Client: The target is a four helix bundle protein from Luteitalea: MSELPRQDLVARARVFSVRLLKVCEGLFRDPGCSRRFVENLAAAGTAIGQNLSEAQSSMSRRQMAQCYRVALRESREARHSLQIVHDLHKGDASEVAWLAGEANEFIAMLVTSVRRLDEPADRDGSLR
The starting nanobody, numbered sequentially, is: EVQLVESGGGLVQAGGSLRLSCVASGITDSLDVMAWYRQPPGNERDWVATIYRENKNYADSVKGRFTVSRDNAKNTLYLQMNSLEPEDTATYYCWDDDNQIWGQGTLVTVSS

Structure prediction before any mutation:
């Protein structure tokens, strides 16, 4: 029960990306929000699903692990930016909270995936 | 600002049990992604378990023997370790993924 199938994870990331971009649409129209900040948030958040999809189609353990590492980094970046949006009291508060929670779900699952793929070939893990 | 303090380590015989605690202080909303790691003597730090809400994930080497849990009211993360083996000997660290910080560690020694 602790892990979802990889197909479900990619579909889940697509839902996340759609809801994220809807929040970003409102933020782009907010004169108090930096355009560059919103662009970076949108880029980080949509990259999660892009890299999860790439990992699912990879032909090697090494390629898959790299895709998951990128998705993990992007998830942490998106979470940080969403926390900033929350602290500025911007966007729909319930949507921002949902997105931050989903980013945490991706992080929790990706930490596990990266560690499993770093097993015997890459003992020098990046999770330190 | 969040700070993590682990406790509950000690010397235990193989087959025994220990419960580790990690008390988080500072501002913690819904307790972010939290994890336990361990560093065996002379080795790298290894992942043990991760928890977020009801989602719990374990390293294969501890699955079925260790249980991670938390008490939000006390801002405390737990690691229940059962059926301990000498290879479980390590310094155990608490990790807060949101703040990217480690606790100080608590030493567990399992004697045969």
């Amino acid at each position: 029960m602790s892990e979802l199938p990889r197909q479900d994870l990619v579909a889940r990331a697509r839902v996340f990306s759609v809801r994220l971009l809807k929040v970003c649409e409102g933020l782009f129209r907010d004169p108090g929000c930096s355009r560059r900040f919103v662009e970076n948030l949108a880029a980080a958040g949509t990259a999660i699903g892009q890299n999860l999809s790439e990992a699912q189609s990879s032909m090697s353990r090494r390629q898959m692990a790299q895709c998951y590492r990128v998705a993990l980094r992007e998830s942490r970046e998106a979470r940080h930016s969403l926390q900033i949006v929350h602290d500025l009291h911007k966007g729909d508060a319930s949507e921002v909270a949902w997105l931050a929670g989903e980013a945490n779900e991706f992080i929790a699952m990706l930490v596990t995936s990266v560690r499993r793929l770093d097993e015997p070939a890459d003992r020098d893990g990046s999770l330190r | 600002e969040v700070q993590l303090v682990e406790s509950g380590g000690g010397l235990v015989q193989a087959g025994g049990s220990l419960r580790l605690s990690c008390v988080a202080s500072g501002i913690t909303d819904s307790l972010d992604v939290m994890a336990w790691y361990r560093q065996p003597p002379g080795n790298e730090r290894d992942w043990v378990a991760t928890i977020y809400r009801e989602n719990k994930n374990y390293a294969d080497s501890v699955k079925g023997r260790f249980t991670v849990s938390r008490d939000n009211a006390k801002n405390t993360l737990y690691l229940q370790m059962n059926s301990l083996e000498p290879e479980d000997t390590a310094t155990y660290y608490c990790w807060d993924d949101d703040n990217q910080i480690w606790g100080q560690g608590t030493l567990v020694t399992v004697s045969s």

Consultant: All structures and binding effects discussed here are computed predictions, not measurements.

Client: For the first trial, explain briefly how the nanobody mutations Y52D/D97N change binding.

Consultant: They are predicted to erode it, leaving no reliable pose. In the parent, Y52 in CDR2 rests against target G101, N104 and E105, while D97 in CDR3 forms salt bridges with target R76 and R79. Either adding an acid near E105 or neutralizing D97 could be responsible.

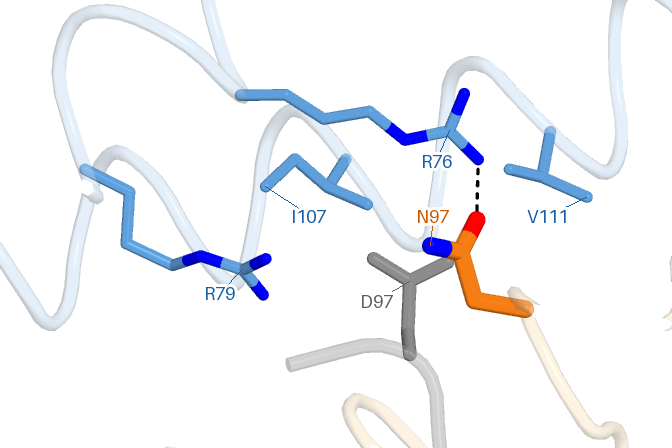
D97N near target R76, R79, I107 and V111, with the old side chain gray, the new one orange and the target blue. Here and below, any dashes link polar atoms that lie close in one sampled model; only those that persist from model to model count as bonds in the text.

Client: Might T50Q/D98L be expected to bind more poorly?

Consultant: No; binding should be similar. Q50 in CDR2 still touches target A108 and adds a hydrogen bond to its backbone. L98 leans on target R79 but gives up aspartate's salt bridge there and its hydrogen bond to target Q83. Gains and losses may cancel, and the parent stays.

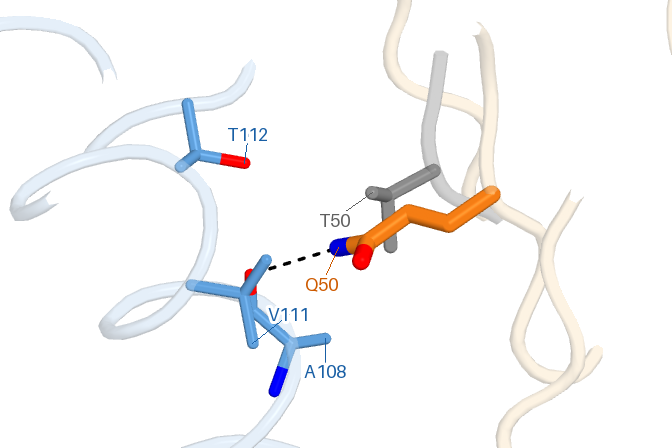
T50Q with target A108, V111 and T112.

Client: In the model, does V33I/Y52A/D97E tighten or loosen the complex?

Consultant: It loosens the modelled complex, and no pose is convincing. V33 in CDR1 sits against target N104, I107 and A108. Enlarging it, removing the Y52 ring and lengthening D97 all alter existing contacts, so no single cause stands out.

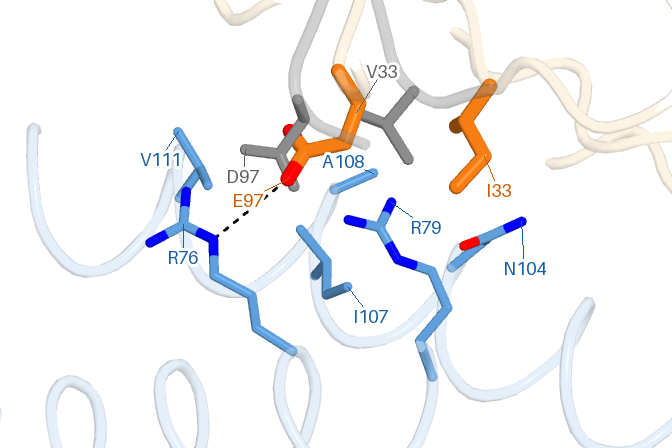
V33I/D97E with target R76, R79, N104, I107, A108 and V111.

Client: How does Q100D change binding?

Consultant: It weakens predicted binding, with no dependable pose. Q100 in CDR3 only grazes target R76. An acid near arginine sounds attractive, and the contacts don't explain the loss.

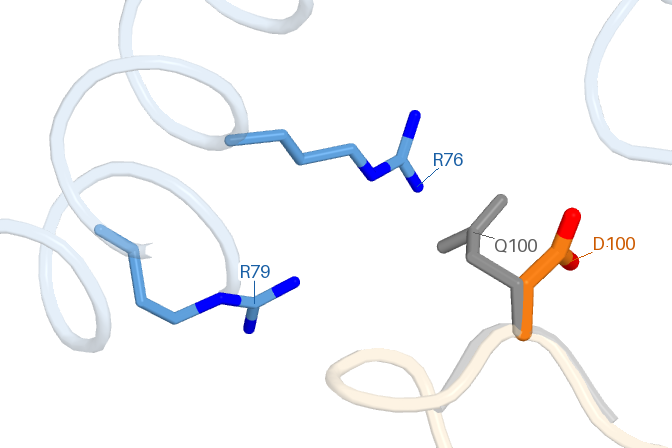
Q100D overlaid on the parent's pose, with target R76 and R79.

Client: Should we expect poorer binding from T50A/N55Y?

Consultant: Yes, poorer binding is expected, and the pose becomes uncertain. Alanine offers target A108 less surface than threonine does, and tyrosine replaces a CDR2 asparagine that hydrogen-bonds to target E105. Their effects can't be separated here.

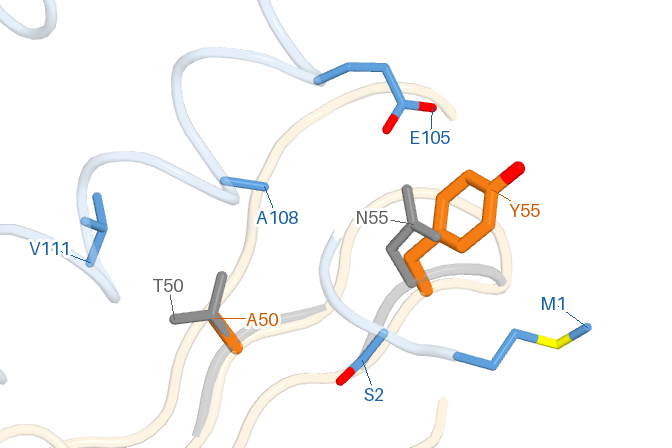
T50A/N55Y overlaid on the parent's pose, with target M1, S2, E105, A108 and V111.

Client: Does Y52R tighten or loosen the complex?

Consultant: Neither; predicted binding is about the same. Arginine gains a salt bridge with target E105 but leaves G101, and the binder's V33 loses touch with target I107 and A108. The charge pairing may only offset the lost packing, and the mutation isn't kept.

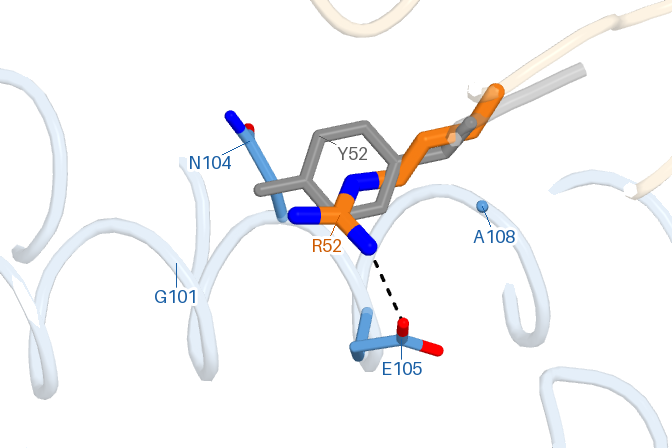
Y52R with target G101, N104, E105 and A108.

Client: What does V33W do to binding?

Consultant: It is predicted to erode binding, with no trustworthy pose. Valine already reaches target N104, I107 and A108, so a bulky indole probably lacks room against that helix.

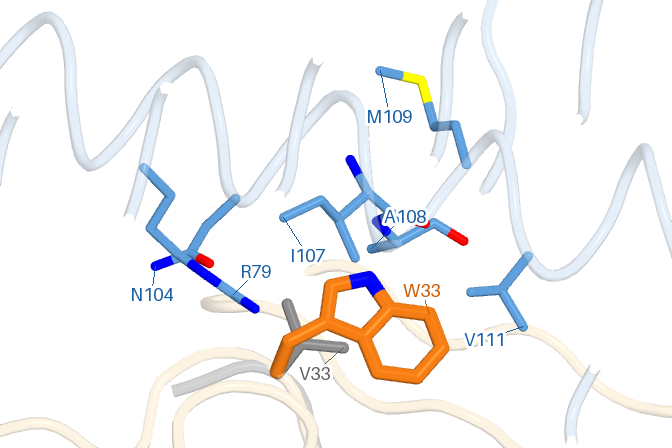
V33W overlaid on the parent's pose, with target R79, N104, I107, A108, M109 and V111.

Client: Might N57D/D97E bind more poorly?

Consultant: Yes, that is the prediction, and no clear pose emerges. N57 in CDR2 lies against target T112, where a charge may be unwelcome. E97 stays acidic, but its extra length could misalign the salt bridges to target R76 and R79.

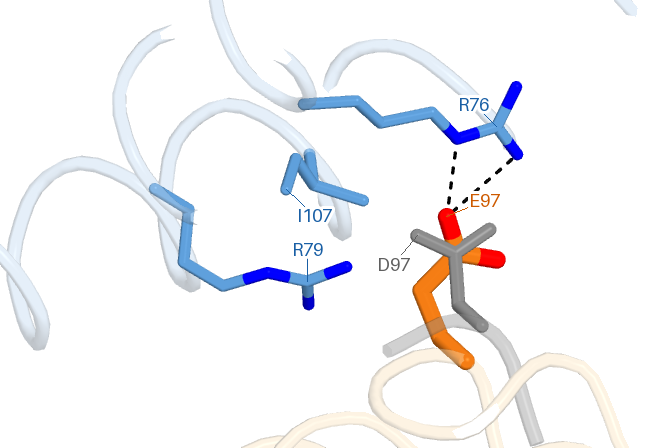
D97E with target R76, R79 and I107.

Client: Is the modelled complex tighter or looser with Y52H/R53Y?

Consultant: Looser, without a settled pose. Histidine changes the ring lying on target G101, N104 and E105. R53 only brushes G101 and E105, but replacing it removes a positive charge beside an acidic surface. Either change could matter.

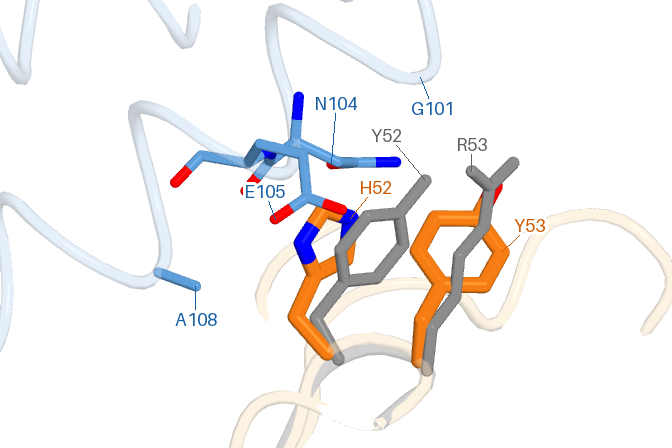
Y52H/R53Y overlaid on the parent's pose, with target G101, N104, E105 and A108.

Client: Explain briefly how T50Y changes binding.

Consultant: Predicted binding falls, and the pose is unreliable. Threonine fits against target A108, and a rigid aromatic ring may be too large for that space.

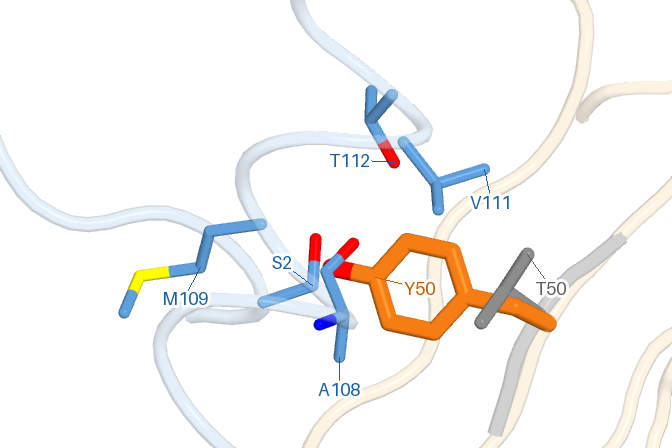
T50Y overlaid on the parent's pose, with target S2, A108, M109, V111 and T112.

Client: Would you expect Y52S to bind more poorly?

Consultant: No; it should bind far better, and it becomes the parent. Serine trades the ring's packing for a hydrogen bond to target E105. The binder's R53 gains a backbone hydrogen bond to E105, and its E54 a salt bridge with target R12. A small polar residue may let CDR2 settle closer, outweighing V33's lost packing on target I107 and A108 and the approach of the binder's acidic D32 to E105.

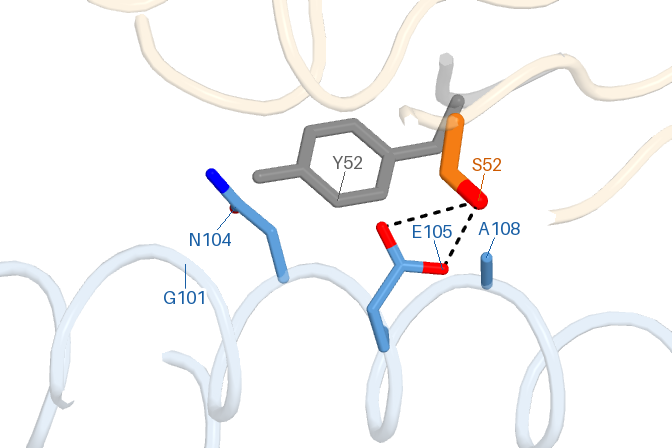
Y52S with target G101, N104, E105 and A108.

Client: In the model, does D29Y/E54H/D97V tighten or loosen the complex?

Consultant: It loosens the modelled complex greatly, leaving no credible pose. D29 in CDR1 scarcely meets target H86, but E54 pairs with target R12, and D97 with target R76 and R79. Losing those salt bridges together is a plausible cause.

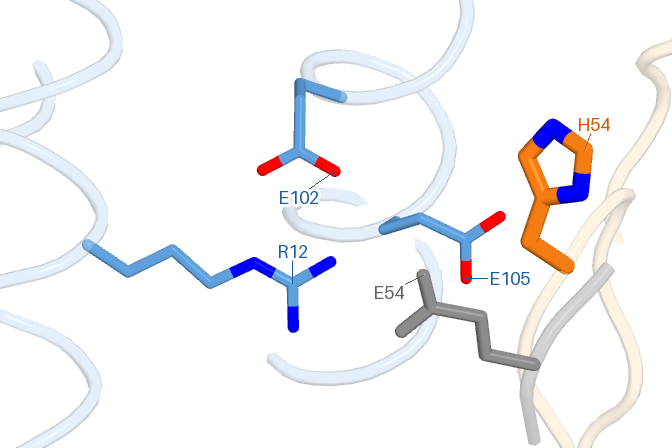
E54H with target R12, E102 and E105.

Client: How does T50I/D98E affect binding?

Consultant: It boosts predicted binding greatly, and both mutations carry forward. Isoleucine extends the contact from target A108 to V111, suiting this nonpolar patch. E98 exchanges the salt bridge with target R79 for packing against it and a hydrogen bond to target N104. The binder's N57 also gains a hydrogen bond to target T112. Neither mutation can be credited alone.

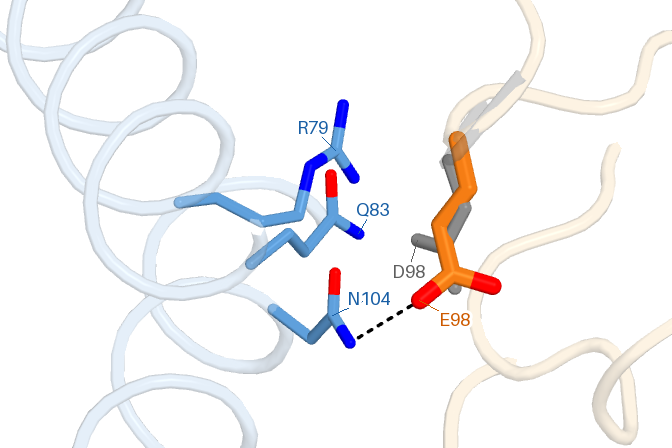
D98E with target R79, Q83 and N104.

Client: Might D97I be expected to bind more poorly?

Consultant: Yes, far poorer binding is expected, with no convincing pose. Isoleucine cannot reproduce aspartate's salt bridges to target R76 and R79. As a lone mutation, it gives the clearest evidence that D97 matters.

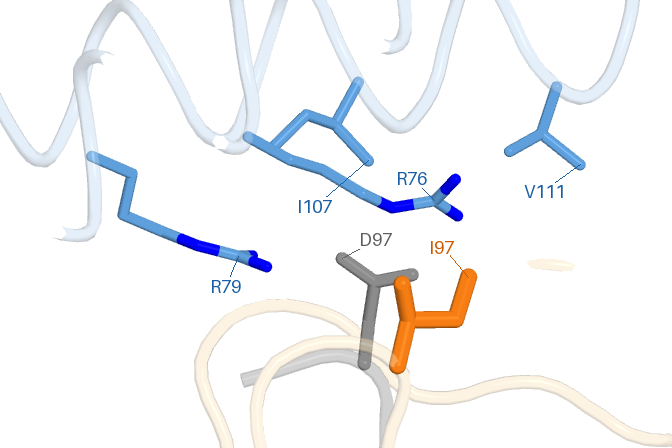
D97I overlaid on the parent's pose, with target R76, R79, I107 and V111.

Client: Does L31D/M34L/N55Y tighten or loosen the complex?

Consultant: It tightens the modelled complex and becomes the parent. In CDR1, position 31 gains a backbone hydrogen bond to target N104 as neighboring D32 loses its contacts there; position 34 has no lasting target contact either way. Y55 gives up the hydrogen bond to target E105 but lies across A108, M109 and T112, hydrogen-bonding to the last. The binder's V33 regains target I107 and A108, while its W47 leaves V111. The ring's broad contact may help, though N55Y fared worse alongside T50A in an earlier parent.

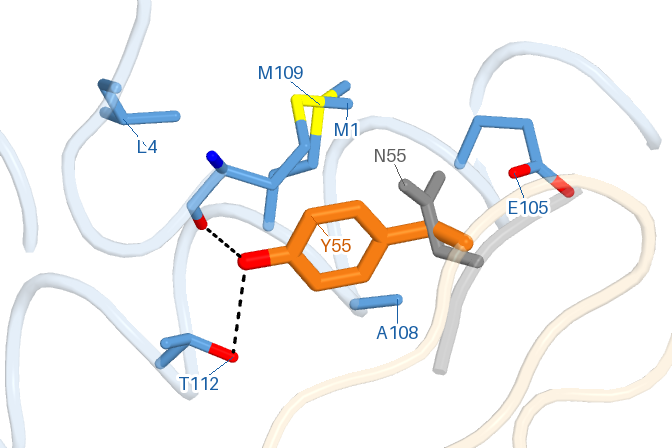
N55Y with target M1, L4, E105, A108, M109 and T112.

Client: What happens to binding with V33T/S52R/R53K?

Consultant: It drops sharply in the prediction, and no reliable pose remains. Threonine puts a hydroxyl by nonpolar target I107 and A108, arginine replaces the compact serine bonded to target E105, and lysine may alter R53's salt bridge with target E102. Arginine at 52 only matched tyrosine earlier, so it may forfeit serine's advantage.

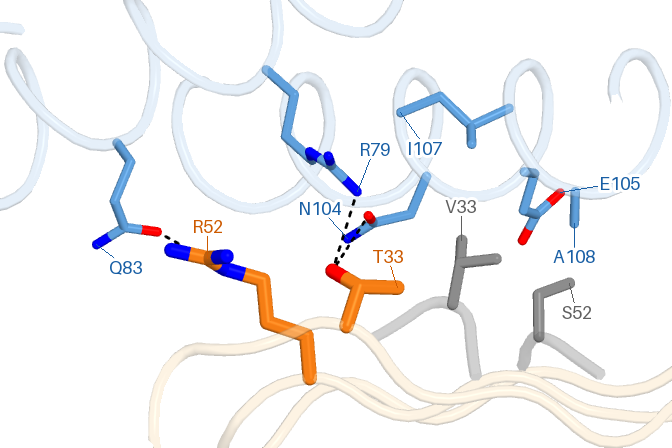
V33T/S52R with target R79, Q83, N104, E105, I107 and A108.

Client: Is Y58D likely to bind more poorly?

Consultant: No; predicted binding is similar, and the parent stays. This CDR2 position hydrogen-bonds to target R116 through its backbone, which aspartate does equally well.

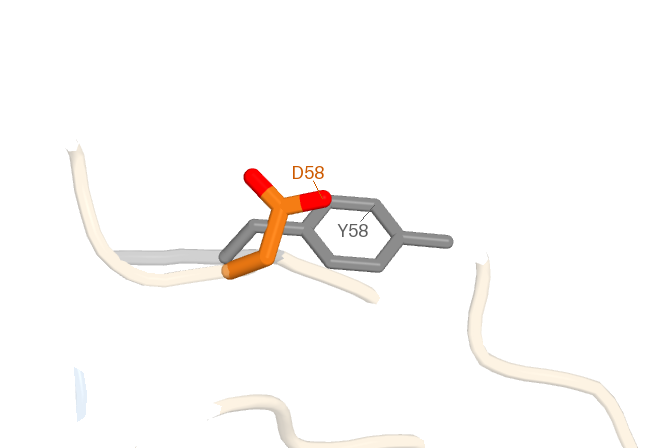
Y58D, with no target residue close enough to be drawn.

Client: In the model, does R53I tighten or loosen the complex?

Consultant: Neither; computed binding hardly changes, so it isn't kept. Isoleucine loses the salt bridge with target E102 but retains the backbone hydrogen bond to E105, and the binder's E98 gains a hydrogen bond to target Q83. That salt bridge appears dispensable.

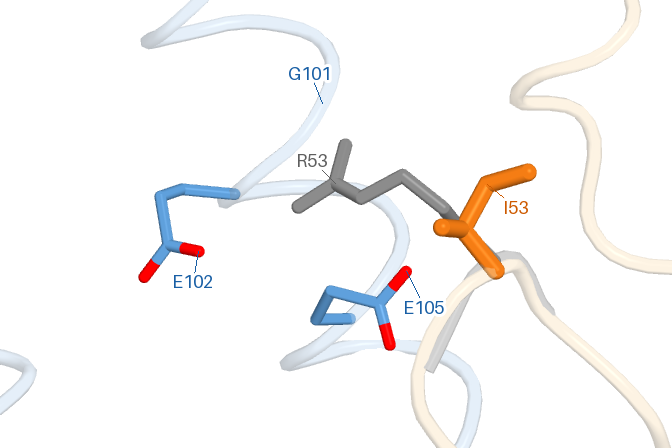
R53I with target G101, E102 and E105.

Client: Which design is best overall?

Consultant: The one carrying L31D/M34L/T50I/Y52S/N55Y/D98E, predicted to bind far better than the start and with a confidently modelled interface: EVQLVESGGGLVQAGGSLRLSCVASGITDSDDVLAWYRQPPGNERDWVAIISREYKNYADSVKGRFTVSRDNAKNTLYLQMNSLEPEDTATYYCWDDENQIWGQGTLVTVSS

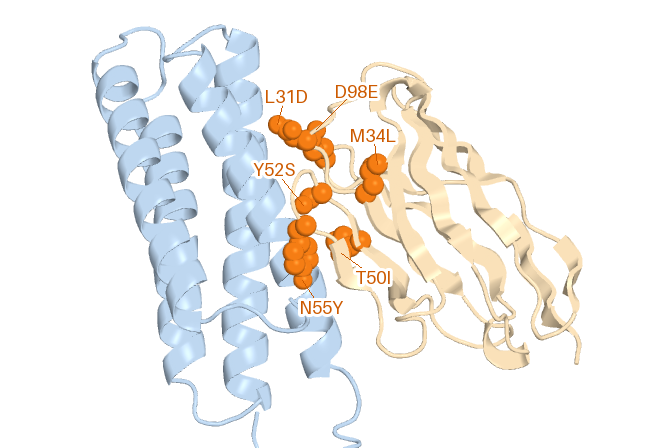
The final complex, with the target pale blue, the binder pale orange and side chains that differ from the start as orange spheres.

Client: What does this target want from a binder?

Consultant: The predictions favor acids facing its arginines: binder D97 for target R76 and R79, E54 for R12, and framework D46 and D60 for R115 and R116, though those last two go untested. Along the target helix from N104 to T112, they favor compact nonpolar side chains at binder positions 33 and 50, beside the framework's W47, and a small polar serine at 52 to meet target E105. Tyrosine at 55 and glutamate at 98 belong to improved combinations, while 53 and 58 tolerate the single mutations tried, probably because their backbones do the bonding. The predictions argue against large aromatics at 33 or 50, aspartate at 100 and replacing D97, since every variant that does so fares worse.